Mutating a minibinder against a ferric-citrate ABC transporter ATPase

The target is the ferric-citrate ABC transporter ATPase from Burkholderiales.

Target sequence: MNAPVAPRETGGPGPTLRADGLQVALGDHPVLHDLSLSLEPGWTAIVGPNGAGKSTLLRTLAGLLTPARGSVWLQQRRLAEWPARERARRIAWLAQQGDTSGDLTVRETVQLGRLPQLGLFALPGPADEAIVDEAMAATECSAWQHARLHELSGGERQRVLLARALAVRAPVLLLDEPTTHLDPPHQVALVRLLRRLARGHTVVSVLHDLPLALQADRLVVLQAGRLRAEGEHDDPALHHALVDVFDGALRIEPLPSPGGVQRYITVPHLPADAAP

Starting binder, the first parent: SLLDEIEEDVMIIFALQPSMKSKEKMLKYIEDLREVVKKGKDGDSDETEKKIEKILKKFRKLADKPEEAFAKSQ

Backbone model:
Amino acid sequence: MNAPVAPRETGGPGPTLRADGLQVALGDHPVLHDLSLSLEPGWTAIVGPNGAGKSTLLRTLAGLLTPARGSVWLQQRRLAEWPARERARRIAWLAQQGDTSGDLTVRETVQLGRLPQLGLFALPGPADEAIVDEAMAATECSAWQHARLHELSGGERQRVLLARALAVRAPVLLLDEPTTHLDPPHQVALVRLLRRLARGHTVVSVLHDLPLALQADRLVVLQAGRLRAEGEHDDPALHHALVDVFDGALRIEPLPSPGGVQRYITVPHLPADAAP
Amino acid sequence: SLLDEIEEDVMIIFALQPSMKSKEKMLKYIEDLREVVKKGKDGDSDETEKKIEKILKKFRKLADKPEEAFAKSQ
């Protein structure tokens, strides 16, 4: 159970997103096999080896892929029964990035996050501009909001696209590898942001960086299109499963944690270094 | 309504685009749709529908096939 948010908790926790018996193929290639899980309010990281189906699961949860069998549920309603615009208002999506360069300014790019609320034909108002300002501040891109995307580094573009997702103001956030191209200070800033959002949202991230994934509240471990394990970040059974799906190529060690929640990190399982 | 259906279809297709360059091209067609709808309030409804259909054809031609695009990105 997530820690209570401050006295303004009258809105309650974010909604539950549930997968029930998912069978998902890409073309004729099966990717997910009878996969069921419940994504509760808080921050959940999806991890697993390459080819485990992590991005396919996230896109299916977003309503961007139609499962061959099974259903995705947002609260008590099948996701397929939501009109697409209503889904877009409830679920913000950050895609895994291949080519993120373009001619739009940073501000124009973040403003696209308001389309689910505005639709194609309404004009943005002051409330929308305030939301865009807040999203840019949260991802530290306000100072260069008038720069064009092609003028930015990969990490700067990633932060802009995250701001676009935040500008949706959805109770569910689905983030496909949001740490891509971020240097360590911005990786830390992202973790702090996701922890803050988790107090009132359902945040789900596919993460390749396992040390960062272990900073989530819960983890889901996929292997070969199936759910291998799930649990709290400090669950020893989860840690065992994580080590196992990576063939023992990693160890999980406690971090120094004065006065706080005990956290863990993965390190490569290497032979001891020779003395200098 | 017809505009609601058009809006829903365009939002699905736009959400599926994986690249900012594709989204930028689609935004140009979205602006064209906005202009046609705005002017259509003053004009011939049949001509407006024909213009909308023409823009939607161009918009749809820009869209990658969603499932094939995901397979290539896996």

All complexes here are computer models, and all binding outcomes are predicted from them rather than measured.

The first mutant changes the binder's A to I at position 15 and L to K at position 33, where the old residues graze target W93 and F121, respectively. Is it worth synthesizing for tighter binding?

Prediction: No, it probably binds worse, so the parent stays. It has no reliable modeled placement. Isoleucine may crowd the interface, or lysine's charge may be unwelcome beside an aromatic ring.

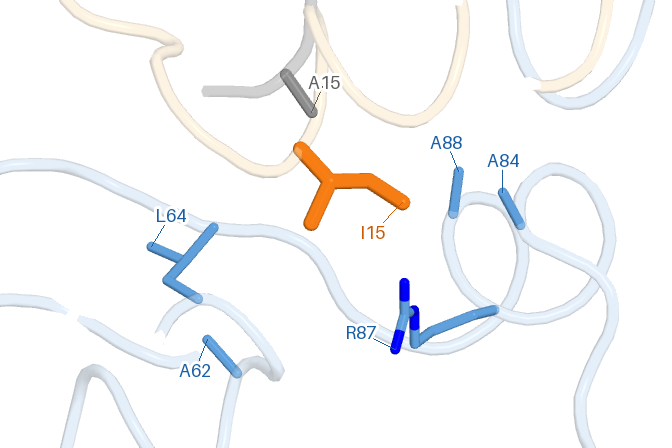
A to I at position 15, old side chain gray and new orange, with target L64, A84 and A88 in blue. These views use one predicted model apiece and draw its polar contacts as dashes; the text goes by what most predictions agree on, which may be fewer bonds.

Binder L3 rests on target F121, and binder M20 on target T100 and L149. Is L to V at position 3 with M to A at position 20 a downgrade?

Prediction: Yes, a likely downgrade, with no clear binding pose. Both mutations shorten nonpolar side chains, so either could cost packing.

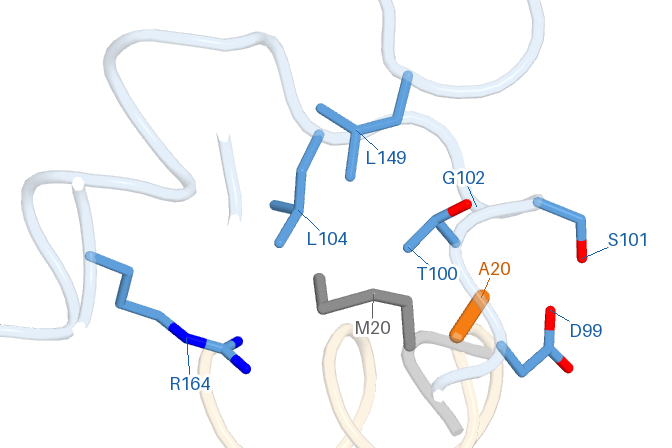
M to A at position 20, near target T100, L104 and L149.

Binder E67, in helix 3, only brushes target L65. What would E to L at position 67 do to binding?

Prediction: Probably weaken it. The mutant's placement is uncertain, and the glutamate's faint contact does not explain the loss.

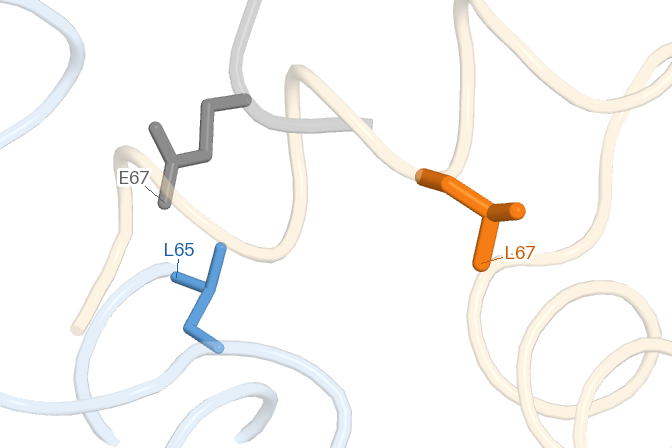
E to L at position 67, laid onto the parent's pose beside target L65.

Binder E24, in helix 2, lies against target G102, D103 and L104, hydrogen bonding to the backbone of the latter two despite D103's like charge. Is E to L at position 24 affinity-enhancing or affinity-reducing?

Prediction: Expected to be reducing. No dependable pose emerges. Leucine's side chain cannot make those hydrogen bonds, which presumably outweigh the charge repulsion.

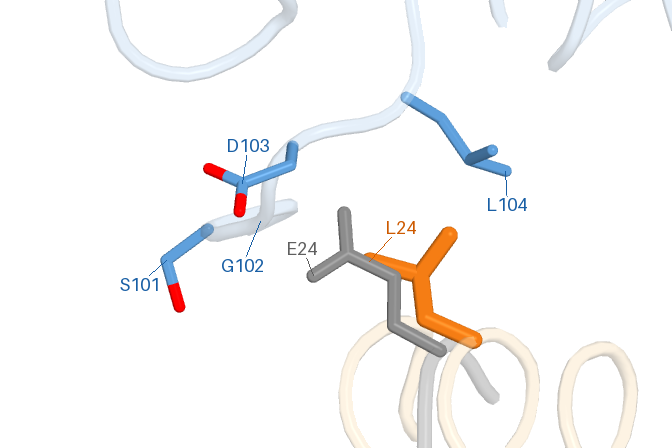
E to L at position 24, beside target G102, D103 and L104.

Binder A15 and A71 lightly touch target W93 and L26, respectively. Does A to V at position 15 with A to T at position 71 strengthen binding?

Prediction: No, predicted binding gets weaker, and the pose is unresolved. Both mutants with a branched residue at 15 lose, suggesting limited room, though neither tests that position alone.

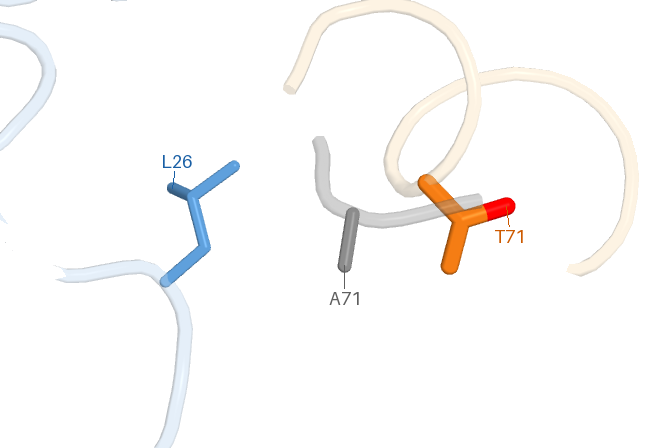
A to T at position 71, laid onto the parent's pose beside target L26.

Binder E7, in helix 1, contacts target R85, G119 and L120, with a salt bridge to R85 and a hydrogen bond to the L120 backbone. Is E to H at position 7 worth making?

Prediction: No, it probably binds worse. The model cannot place it with confidence. Histidine, being mostly neutral, likely forfeits the salt bridge.

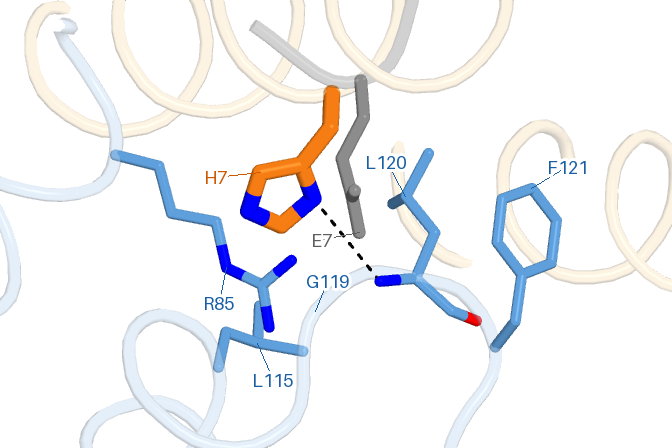
E to H at position 7, near target R85, G119 and L120.

Binder I30, in helix 2, leans on target L120. Should I to Y at position 30 be considered a downgrade?

Prediction: Yes, a predicted downgrade, without a trustworthy pose. Tyrosine may be too bulky for the space isoleucine fills.

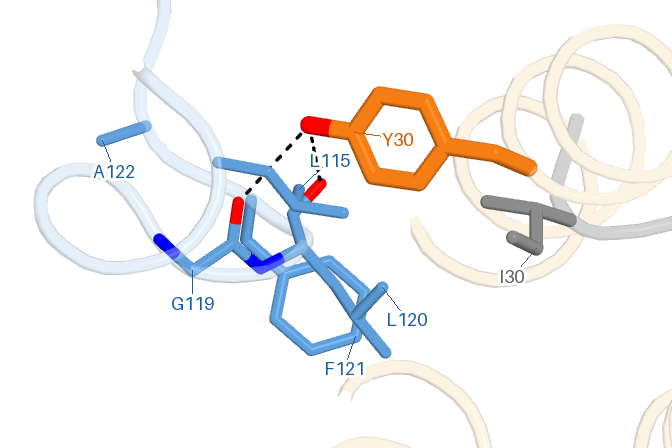
I to Y at position 30, near target L115, L120 and F121.

Binder A71, in helix 3, just reaches target L26. What should we expect from A to L at position 71?

Prediction: Probably no change in binding, so the starting design remains the parent. Leucine packs against target L26, but binder L3 loses its contact with target F121, and binder M11 with target P116. Gain and losses may cancel.

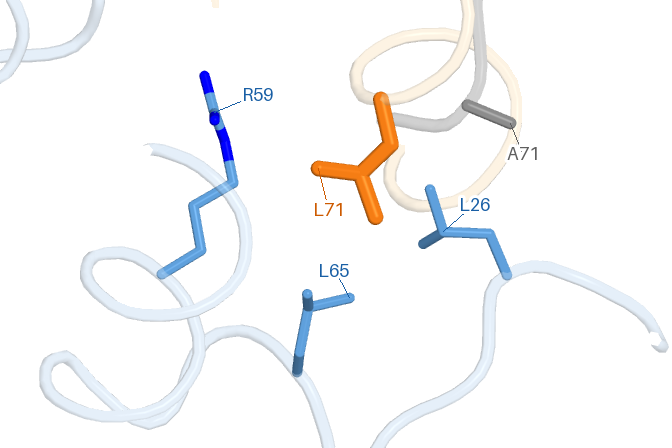
A to L at position 71, near target L26, R59 and L65.

Binder M11, in helix 1, touches target L115, P116 and L120, while binder M20, in helix 2, touches target T100 and L149. Does M to F at position 11 with M to Q at position 20 enhance or reduce affinity?

Prediction: It is expected to enhance it greatly, and this mutant becomes the parent. F11 keeps methionine's partners and adds target A84, R85 and G119. Q20 packs against target T100, S101 and L149, hydrogen bonds to T109 and R164, and makes a backbone-to-backbone hydrogen bond with D99. Binder K23 also gains contact with target R164. A better-filled surface, the new polar bonds, or both could be responsible.

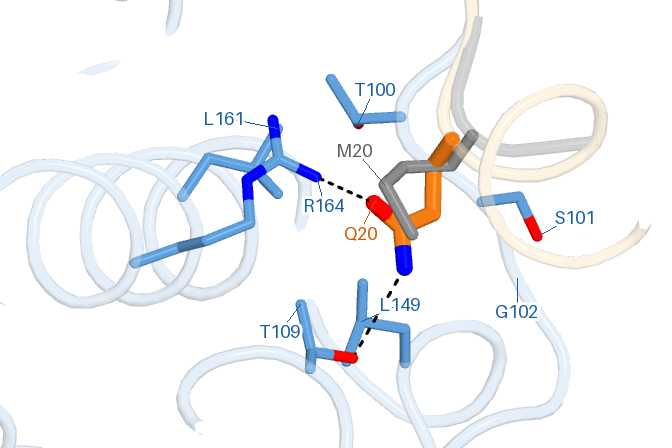
M to Q at position 20, near target T100, T109, L149 and R164.

Binder K23, in helix 2, now sits against target R164, bringing positive charges together. Does K to Y at position 23 strengthen binding?

Prediction: Yes, modeled binding is far stronger, and the mutation is carried forward. Y23 packs against target L112 and R164, plausibly replacing repulsion with aromatic packing. Binder A15 gains a backbone hydrogen bond to target W93, and binder Q17 meets target A95. Meanwhile binder Q20 loses its links to target D99, S101 and T109, so these appear dispensable.

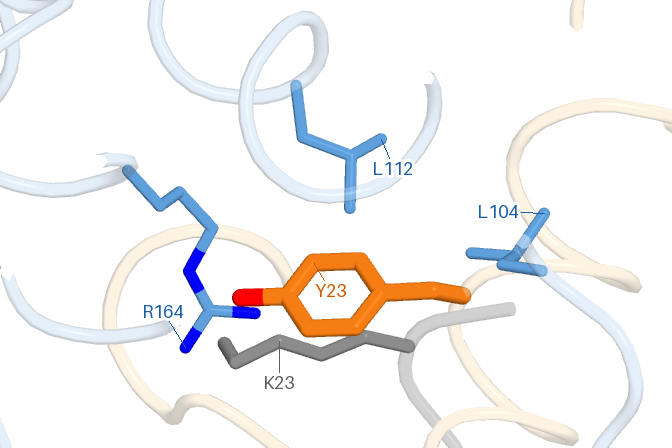
K to Y at position 23, near target L104, L112 and R164.

Binder Q20 still touches target T100 and L149. Is Q to L at position 20 worth synthesizing?

Prediction: Probably not; predicted binding looks unchanged, and glutamine stays. Leucine keeps both contacts, adding target L104 and a backbone-to-backbone hydrogen bond with target S101. Filling this space may matter more than polarity.

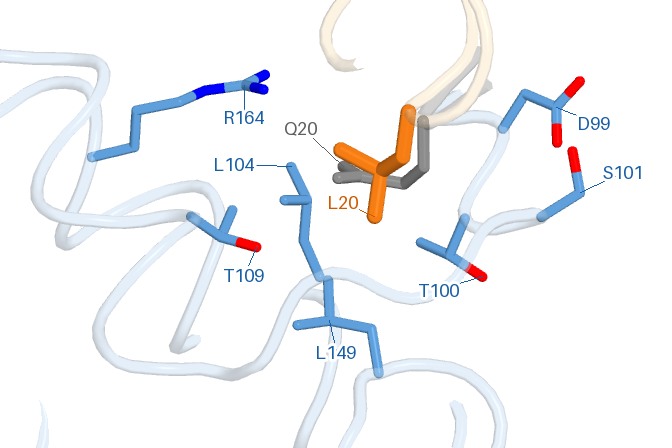
Q to L at position 20, near target T100, S101, L104 and L149.

Binder R34, in helix 2, hydrogen bonds to the backbone of target L120 and lies against target F121. Is R to F at position 34 a downgrade?

Prediction: Yes, a severe predicted downgrade, with no convincing pose. Phenylalanine's side chain cannot donate the hydrogen bond, which probably anchors this end of the helix.

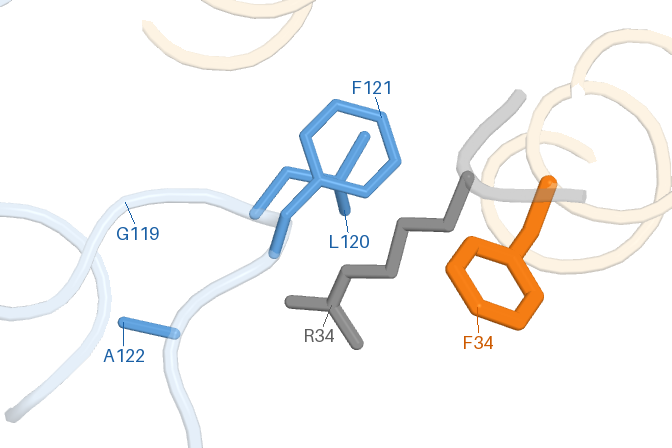
R to F at position 34, beside target L120 and F121.

Binder F14, in helix 1, contacts target A88, G113 and P116, while binder P66, in helix 3, has no lasting target contact. What would F to Y at position 14 with P to S at position 66 do to binding?

Prediction: Probably strengthen it, and both mutations join the parent. Y14 packs against target A88, L112, L115 and P116 and hydrogen bonds to the L112 backbone, while S66 makes no steady contact. Binder Q17 gains a hydrogen bond to target R164, which binder Y23 stops touching. Binder Q20 reaches target L104, and binder F70 trades target L26 for L64. The tyrosine hydroxyl is a plausible cause, but neither mutation is tested alone.

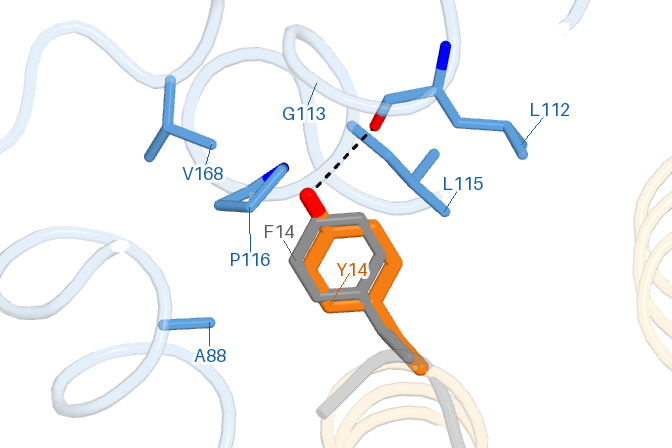
F to Y at position 14, near target A88, L112, L115 and P116.

Binder S22, in helix 2, has no consistent target contact. Is S to A at position 22 affinity-enhancing or affinity-reducing?

Prediction: Expected to be neither, so serine stays. Alanine also finds no steady partner, presumably because the position lies outside the interface.

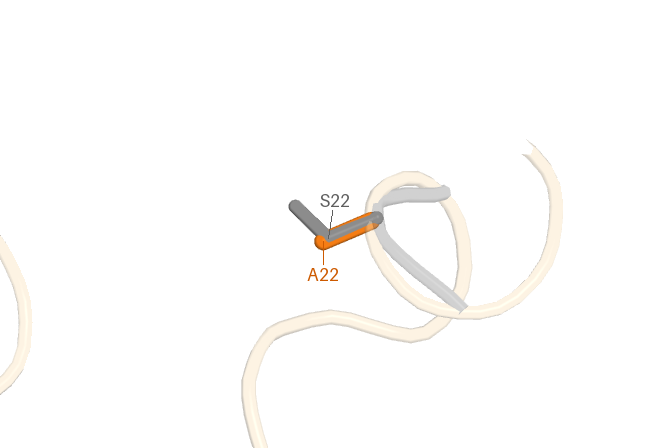
S to A at position 22, with no target residue close enough to draw.

Binder Y23 rests on target L112, while binder S45, in helix 3, has no stable target contact. Does Y to F at position 23 with S to P at position 45 strengthen binding?

Prediction: No, computed binding stays about the same, and the parent is kept. F23 touches target L112 and R164, while P45 remains unengaged. This suggests that the ring at 23 matters more than its hydroxyl.

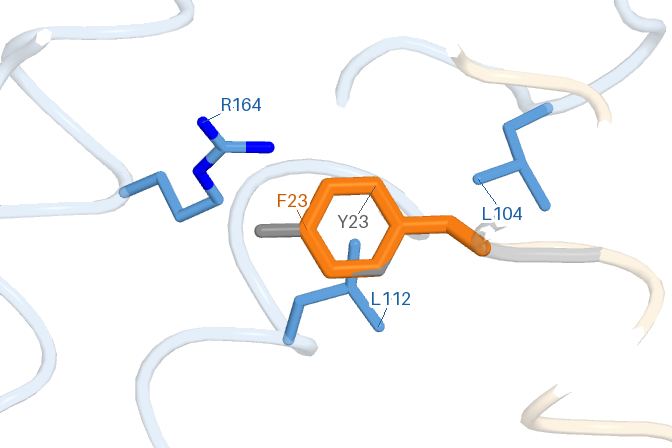
Y to F at position 23, near target L104, L112 and R164.

Binder K21, in helix 2, touches target S101, and their backbones share a hydrogen bond. Is K to G at position 21 worth making?

Prediction: Probably not; modeled binding looks unchanged, and lysine stays. Glycine only skims S101, while binder E24 gains packing against target D103, perhaps compensating.

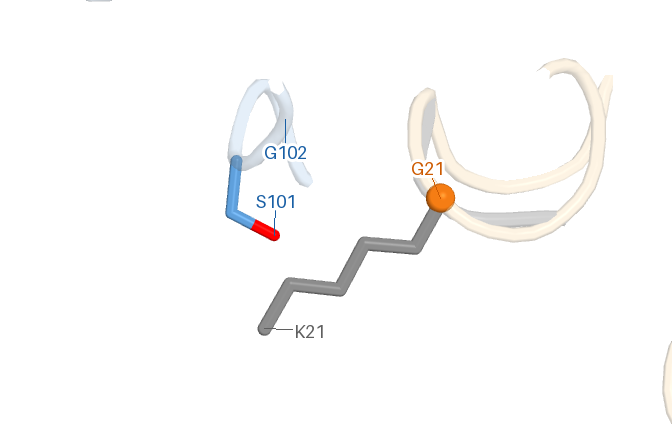
K to G at position 21, beside target S101 and G102.

The best design carries F11, Y14, Q20, Y23 and S66. It has a confidently modeled interface and is predicted to bind far better than the start.

Final sequence: SLLDEIEEDVFIIYALQPSQKSYEKMLKYIEDLREVVKKGKDGDSDETEKKIEKILKKFRKLADKSEEAFAKSQ

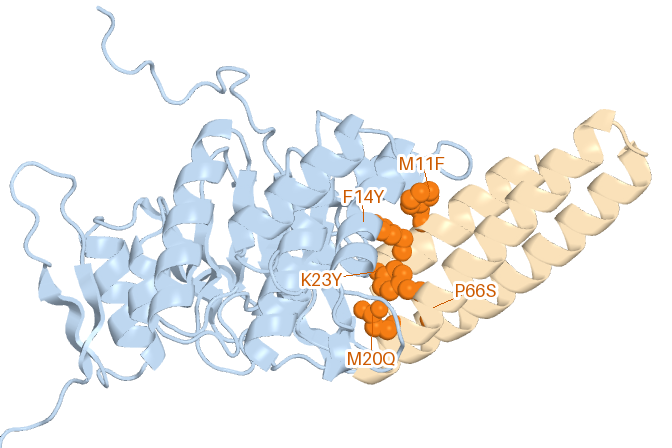
The final complex, target pale blue and binder pale orange, with side chains that differ from the start as orange spheres.

The predictions favor aromatic side chains at binder positions 11, 14 and 23, covering the target's nonpolar patch around L112, L115 and P116, although only the gain at 23 is isolated. They also favor keeping binder E7, E24 and R34 as polar anchors: E7 pairs with target R85, and the other two hydrogen bond to target backbone. Position 20 accepts glutamine or leucine, and binder L3, I30 and L33 supply aliphatic packing around target L120 and F121.

The predictions disfavor lysine at 23 beside target R164, tyrosine at 30 and leucine at 67. Branched residues at 15, shorter ones at 3 and 20, and lysine at 33 also look risky, though that evidence comes only from paired mutations.